The target, a TetR family transcriptional regulator from Gammaproteobacteria: MIKVEILKTANFSELIKIAALQLFREKGFSNVSTRDLTQKMNISRSHIYHYYRDWETLKKSTIQYMFENDIQECHAFLNASEKMSASERVNLYIRTLLPDAPSAHWLLYLELWPMAARDADYAKLVHDYSLQWITILEGIISVGMQEGEFLAENAATSARQINTLIDGYSSLLILDYSEDRRSIFLNEISELAFKILKKDF

The starting binder, a nanobody: EVQLVESGGRLVRTGGSLRLSCAASGSTSPIKVMGWFRQAPGKEREVVALILRSLRTTWHADFVKGRFTISRDNAKNTVYLQMNSLKPEDTAVYYCAADLSASSGLYWGQGTQVTVSS

In silico complex, binder last:
């Protein structure tokens, strides 16, 4: 019953990525093998490679799938909340990107940096993903500038600077995580972000 | 096609608590955003709370902050709304909503009635 319903609602290449992503969250990118995936799905290696040229192609496709889902989640969230001010949306963006726990999802994103540092294909994937997030924030800032809420001169520059703050704080937060430290970091990021944006009080 | 089934709405006294739940089924891909909206008699439908699937961020409208808490069980595609310190003003039909992608439009449940008496 469940297997039939899943096949009706998603193509098989997507089911492979869903299963692979679950394994990556459990074990990390470097500790998952094709054998782990064939066992989880109860299918053959050749069945997987009908859809994906090789393991690295599947891994990169799965990473891109994860990125696309997270970006779409953010867009849907912002669209559903039309009444939010630009400042509220900036704070929501910050809270969304600063992890709320050392979750498997967060740890997987952190693992991508050393992979990207040594492999140009992963570097391009991570860079393109970062640009998509920066573009979302740039859009929020642009609206705030148009409405007179922010007095900053360059939305793109401000977005990149704020995203850099979030990335830096995120990397520090993982080293000694607590909810108290996260709350402090959120407040610091928000304060710095609104200085960058020259928020009109 | 996505079906959303709410449950848990009932009559409760002022100051009381309720827990609403909404199960999603029939999705072609993972549901990205789920949430609760409400519509009181003579008023427009308004957002109460939203929750993200993977990023787990929540948002609550100001009129329910500190009283209502949204949560989600991704394995069950189920969203919950814990409603505490209920007031007569919370009386409404509560609707579950889900969005699968960046496309316009939300999928809606049929609603569950919450009535808060004095």
């Amino acid at each position: 019953m469940i297997k039939v319903e899943i096949l009706k609602t998603a193509n098989f290449s997507e089911l492979i990525k869903i299963a692979a992503l679950q394994l990556f969250r459990e074990k990390g990118f470097s500790n998952v093998s094709t054998r782990d995936l064939t066992q989880k799905m109860n299918i053959s290696r050749s069945h997987i490679y009908h859809y994906y040229r090789d393991w690295e192609t599947l891994k990169k496709s799965t990473i891109q799938y994860m990125f696309e889902n997270d970006i779409q989640e953010c867009h849907a969230f912002l669209n559903a909340s039309e009444k939010m001010s630009a400042s509220e949306r900036v704070n929501l963006y910050i809270r969304t990107l600063l992890p709320d726990a050392p979750s498997a999802h967060w740890l997987l994103y952190l693992e991508l940096w050393p992979m990207a540092a040594r492999d140009a294909d992963y570097a391009k994937l991570v860079h393109d993903y970062s640009l998509q997030w920066i573009t979302i924030l740039e859009g929020i800032i642009s609206v705030g500038m148009q409405e007179g809420e922010f007095l900053a001169e360059n939305a793109a520059t401000s977005a990149r600077q704020i995203n850099t703050l979030i990335d830096g704080y995120s990397s520090l937060l993982i080293l000694d995580y607590s909810e108290d430290r996260r709350s402090i970091f959120l407040n610091e990021i928000s304060e710095l972000a609104f200085k960058i944006l020259k928020k009109d009080f | 096609e996505v079906q959303l089934v709410e449950s848990g709405g009932r009559l409760v006294r002022t100051g009381g608590s309720l827990r609403l739940s909404c199960a999603a089924s029939g999705s072609t891909s993972p549901i990205k955003v789920m949430g609760w909206f409400r519509q009181a008699p003579g008023k427009e439908r308004e957002v109460v709370a939203l929750i993200l699937r993977s990023l787990r961020t929540t948002w609550h409208a100001d009129f329910v902050k500190g009283r209502f808490t949204i949560s989600r069980d991704n394995a069950k595609n189920t969203v919950y709304l814990q409603m505490n310190s209920l007031k007569p003003e919370d009386t409404a039909v509560y609707y579950c909503a889900a969005d699968l992608s960046a496309s316009s439009g939300l999928y809606w449940g049929q609603g569950t009635q919450v009535t808060v008496s004095s």

The site is mostly helical. Binder CDR2 hydrogen-bonds to target E73 and T96, while binder V33, L50, L52 and W59 gather around target F77. CDR1 also reaches target N69 and Q72, and CDR3 rests against target A76. Every structure and binding effect here is a computational prediction, not a measurement. Numbering runs sequentially along each chain, with no antibody scheme. Replacements are always in the binder, and the parent is the best design so far.

The first design has K to T at position 32 and V to M at position 33, both in CDR1. The predicted effect on binding is strongly unfavorable. In the parent, K32 hydrogen-bonds to target N69 and lies along Q72 and E73, while binder V33 sits against target A76 and F77. The variant cannot be placed reliably, so lost lysine contacts and crowding by methionine are only possible causes.

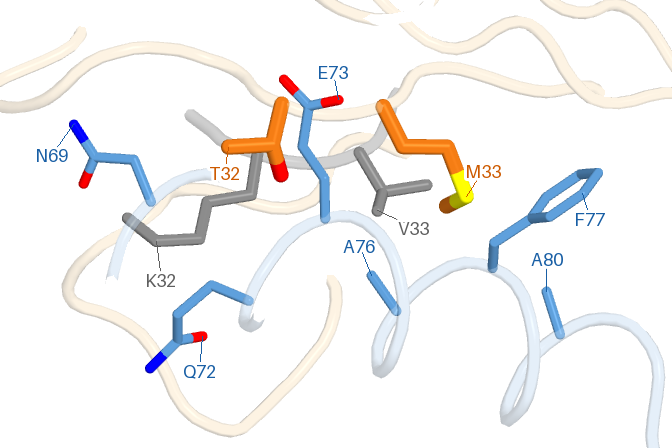
K to T at position 32 and V to M at position 33, with old side chains gray, new ones orange, and target residues, including N69, E73 and F77, blue. Dashes in these pictures mark polar contacts in a single prediction; the description keeps to bonds found in a majority of the models.

With L to A at position 52 in CDR2 and L to K at position 100 in CDR3, the binder is predicted to bind more readily. Alanine keeps leucine's contacts with target E73 and F77, and binder L55 now also leans on E73. Position 100 has no lasting contact either way. A smaller residue 52 may let CDR2 settle closer, though the replacements aren't tested separately. Both are carried forward.

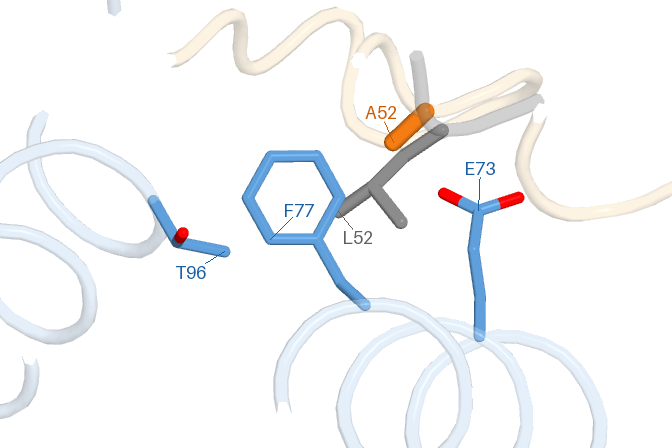
L to A at position 52, beside target E73, F77 and T96.

If CDR3 takes D to S at position 99, S to G at position 101 and L to W at position 106, binding is expected to be better. The broad tryptophan ring rests on target A80, which leucine only grazes, and binder A102 gains contact with target H75. Binder S99 and G101 merely brush the target. Added nonpolar contact plausibly outweighs the looser fit of position 99 against target A76. All three stay.

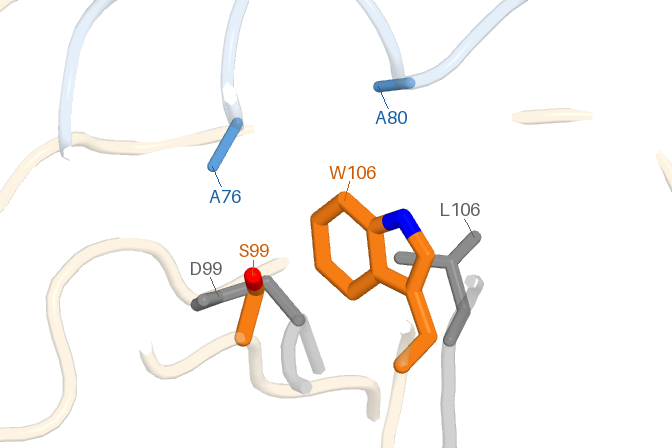
L to W at position 106 and D to S at position 99, with target A76 and A80.

Next the binder is changed by S to I at position 29 in CDR1, and predicted binding improves. Serine only skims target T9, whereas isoleucine lies against target E14 and I18, probably giving that helix a useful hydrophobic partner. Binder K32 adds a hydrogen bond to target Q72, although binder A102 leaves target H75. This design becomes the parent.

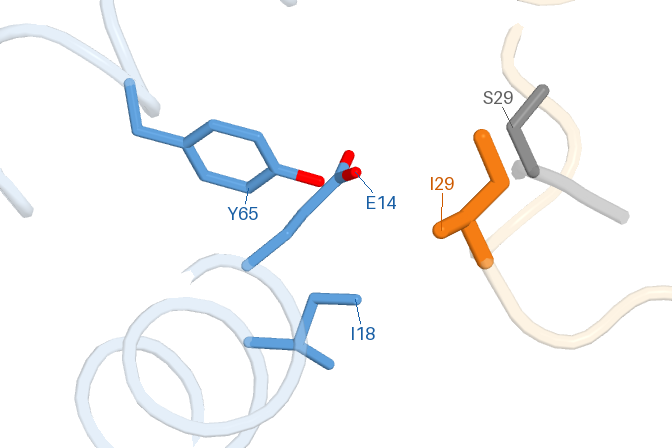
S to I at position 29, near target E14, I18 and Y65.

When it comes to G to V at position 26 in CDR1, modelled binding gets worse, so glycine stays. Neither residue holds a contact with the target, and the interface doesn't explain the result. Glycine may allow a backbone shape that the branched valine resists.

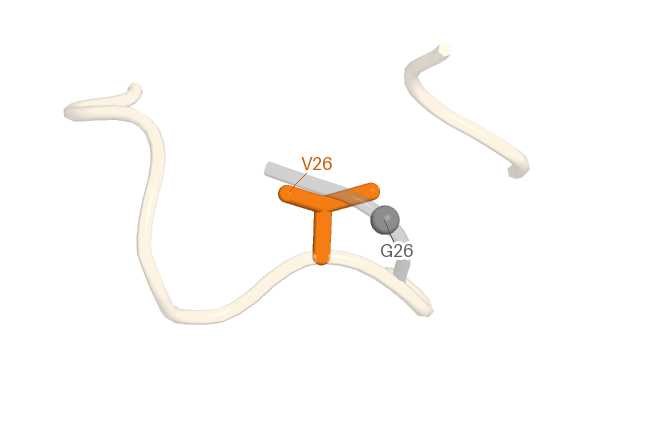
G to V at position 26, with the parent laid onto the new pose and no target residue close enough to draw.

The design with S to R at position 54 and T to Y at position 57, both in CDR2, falls far below the parent in predicted binding. Arginine forms salt bridges with target D70 and E73, but puts positive charge near target R25, a hydrogen-bond partner of the serine. Tyrosine reaches target L92 and R95 while giving up threonine's hydrogen bond to target T96. The binder shifts, and its L55 loses contact with target D70. The new salt bridges apparently cannot pay for the disruption.

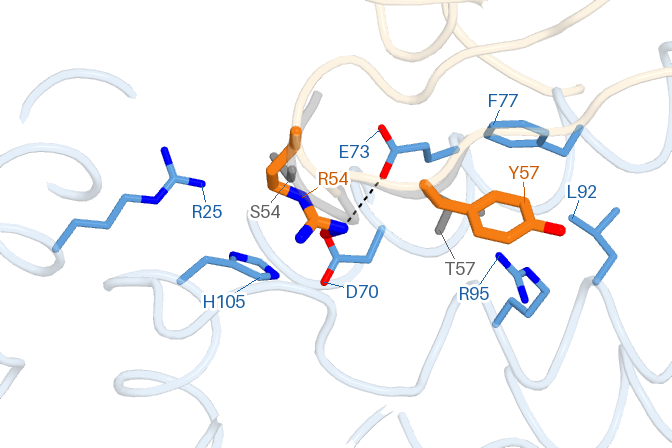
S to R at position 54 and T to Y at position 57, with target R25, D70, E73, F77 and R95.

Combine L to V at position 50, L to Y at position 55 and T to Q at position 58 in CDR2, and the prediction is very unfavorable. Valine still meets target F77 and A80, but tyrosine keeps none of leucine's contacts with target D70, E73 and T96. Position 58 also loses its backbone hydrogen bond to target R95. The binder moves, possibly because the ring doesn't fit where leucine sits.

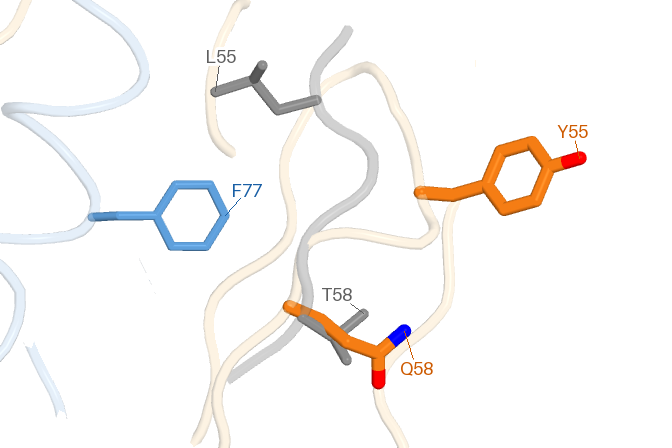
L to Y at position 55 and T to Q at position 58 near target F77, with the parent laid onto the new pose.

Given R to I at position 53 and R to G at position 56 in CDR2, the binder is expected to bind more readily. Isoleucine removes a positive charge near target R25, and its backbone hydrogen-bonds to target E73. Glycine sacrifices a salt bridge to target D100, but in the adjusted pose binder W59 and K65 engage target E88, by a hydrogen bond and a salt bridge respectively. Relieved repulsion and a more flexible loop could each contribute. Both replacements are kept.

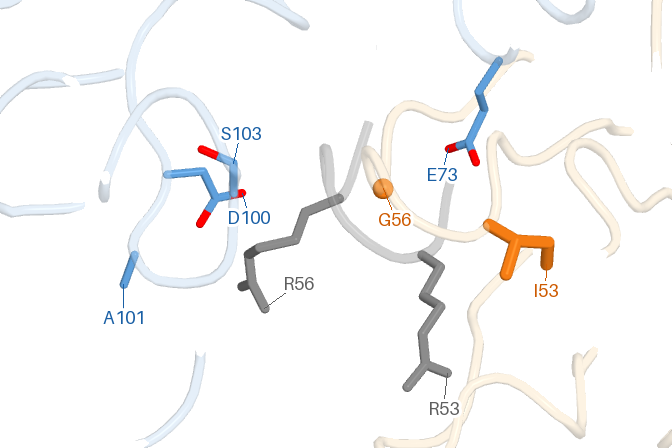
R to I at position 53 and R to G at position 56, with target E73 and D100.

If the design has P to F at position 30 in CDR1, plus S to Y at position 54 and L to H at position 55 in CDR2, predicted binding is much poorer. Phenylalanine finds target A10 and E14, and histidine hydrogen-bonds to target D70, E73 and H105. However, the pose changes, and binder positions 54, 57 and 59 lose their hydrogen bonds to target R25, T96 and E88 respectively. The new contacts seem to displace a better arrangement.

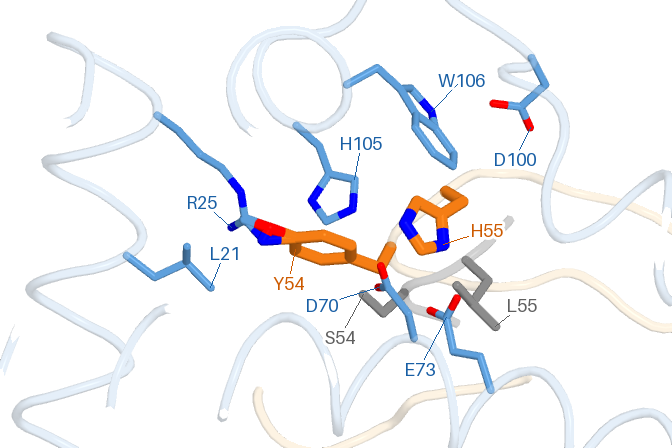
L to H at position 55 and S to Y at position 54, among target R25, D70, E73 and H105.

The binder next receives G to D at position 26, T to S at position 28 and T to L at position 57. What follows is a large predicted impairment. Neither CDR1 position engages the target before or after. In CDR2, leucine touches target F77, R95 and T96 but has no hydroxyl to hydrogen-bond with, and binder I53 loses its backbone bond to target E73. Position 57 is a reasonable suspect, though losing G26 may also cost something.

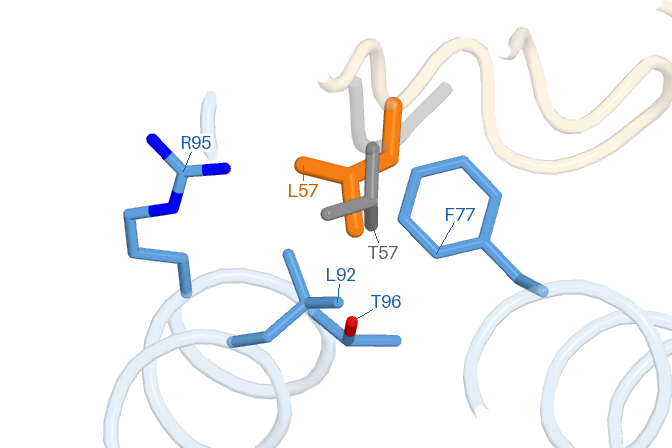
T to L at position 57, beside target F77, L92, R95 and T96.

As for A to N at position 52, L to Y at position 55 and W to I at position 106, computed binding gets far worse. In the parent, these positions cover target E73 and F77, the area around D70 and T96, and A80. No dependable pose emerges for the variant, so its contacts are unknown. Enlarging two interface residues of CDR2 while shrinking one in CDR3 may spoil the fit.

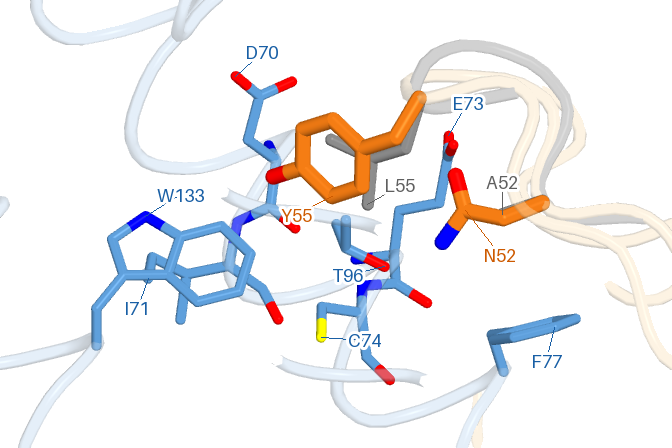
L to Y at position 55 and A to N at position 52, laid onto the parent's pose near target D70, E73, F77 and T96.

The design with S to R at position 54 and L to A at position 55 roughly matches the parent in predicted binding and isn't adopted. Alanine retains the backbone hydrogen bond to target E73 but loses leucine's packing. Arginine adds a salt bridge to target D70 and a hydrogen bond to target H105, so gain and loss may cancel. R54 is evidently tolerable in some settings, which casts suspicion on its earlier partner, binder Y57.

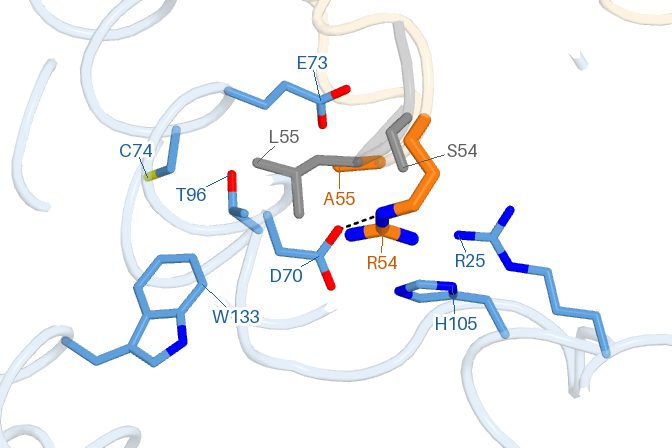
L to A at position 55 and S to R at position 54, with target R25, D70, E73 and H105.

For T to R at position 28 with L to I at position 55, the computed effect is strongly unfavorable. Arginine hardly reaches target T9 and I18. Isoleucine keeps target D70 but loses E73, C74 and T96, and the shifted binder also drops the hydrogen bonds made by its I53 and T57. Branching next to the backbone may suit position 55 poorly, though the arginine cannot be cleared.

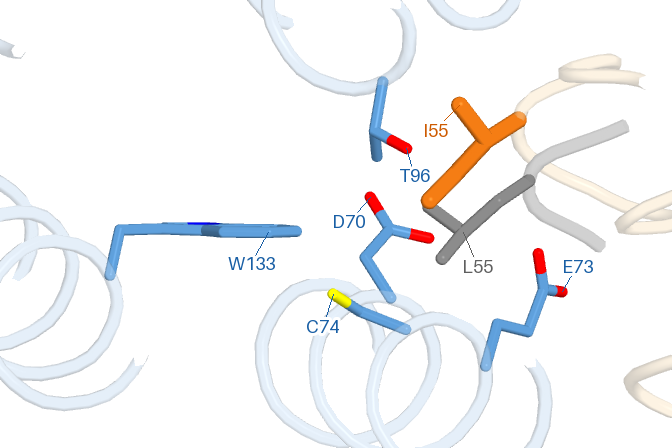
L to I at position 55, beside target D70, E73, C74 and T96.

Carrying P to R at position 30, V to A at position 33 and L to M at position 55, the binder is predicted to bind more readily. Arginine pairs with target E14, and alanine keeps contact with target F77. The flexible, unbranched methionine extends to target H105 and W106 while still touching D70 and T96. As the pose adjusts, binder framework E44 forms a salt bridge with target K83, and binder T57 leaves target F77. Credit can't be divided among the three, and all enter the parent.

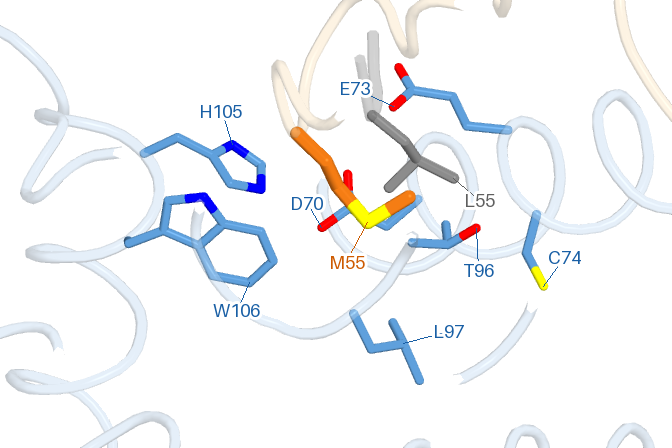
L to M at position 55, among target D70, E73, T96, H105 and W106.

If T to S at position 57 is made in CDR2, binding is expected to be comparable. Both residues hydrogen-bond to the backbone of target T96 and rest against that residue, although serine loses contact with target D100. The hydroxyl therefore appears to matter more than threonine's methyl group. The parent keeps T57.

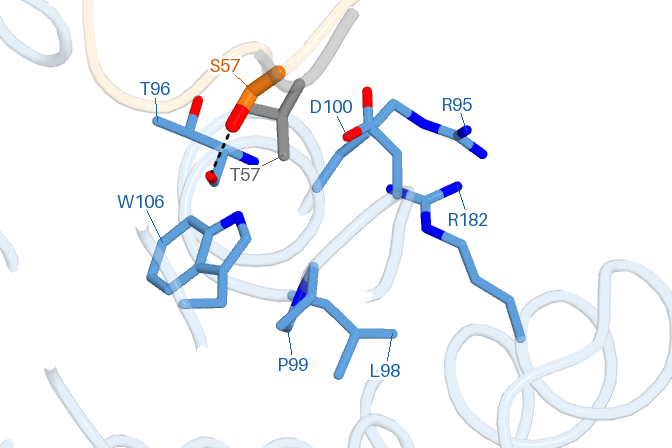
T to S at position 57, near target R95, T96 and D100.

The binder is changed by A to F at position 33 and M to H at position 55, and predicted binding drops sharply. The parent has alanine against target F77 and methionine reaching target H105 and W106. The variant's placement is too uncertain to read contacts from. A ring at position 33 may crowd target F77, and histidine may be too rigid and polar to stand in for methionine.

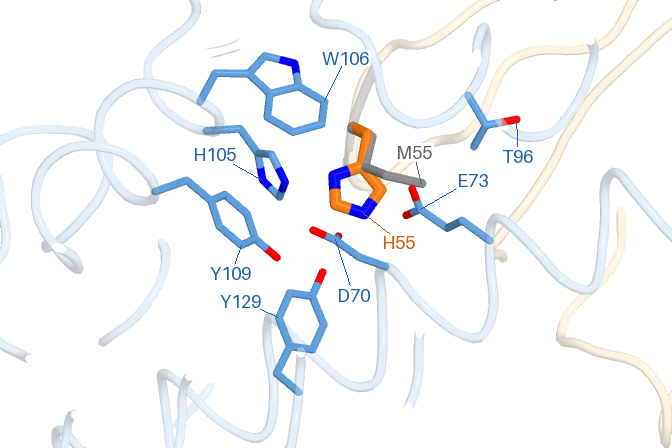
M to H at position 55, laid onto the parent's pose beside target D70, E73, H105 and W106.

The best design overall is the one that introduces binder R30, A33 and M55, on top of I29, A52, I53, G56, S99, K100, G101 and W106. Its interface is modelled with confidence, and its predicted binding is far better than that of the starting nanobody.

Its sequence: EVQLVESGGRLVRTGGSLRLSCAASGSTIRIKAMGWFRQAPGKEREVVALIAISMGTTWHADFVKGRFTISRDNAKNTVYLQMNSLKPEDTAVYYCAASKGASSGWYWGQGTQVTVSS

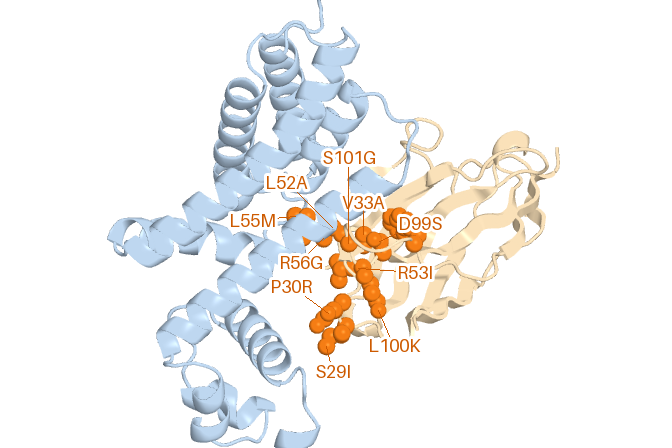
The whole final complex, with the target pale blue, the binder pale orange and side chains that differ from the start as orange spheres.

For this target, the predictions favor a compact CDR2 whose backbone hydrogen-bonds to target E73, with binder L50 and W59 covering target F77 and small residues beside them at positions 33 and 52. They favor methionine or leucine at binder position 55 and a small hydroxyl side chain at 57, facing target T96. Around that core, the better designs keep binder K32 against target N69, put a hydrophobic residue at 29 against target I18 and a positive one at 30 near target E14, and rest a tryptophan at 106 on target A80.

The predictions argue against rings or isoleucine at binder position 55, bulky residues at 33 or 57, a positive charge at 53 beside target R25, and replacing binder G26. Only positions 26, 29 and 57 are tested alone, so the other preferences are inferences from contacts and combined replacements.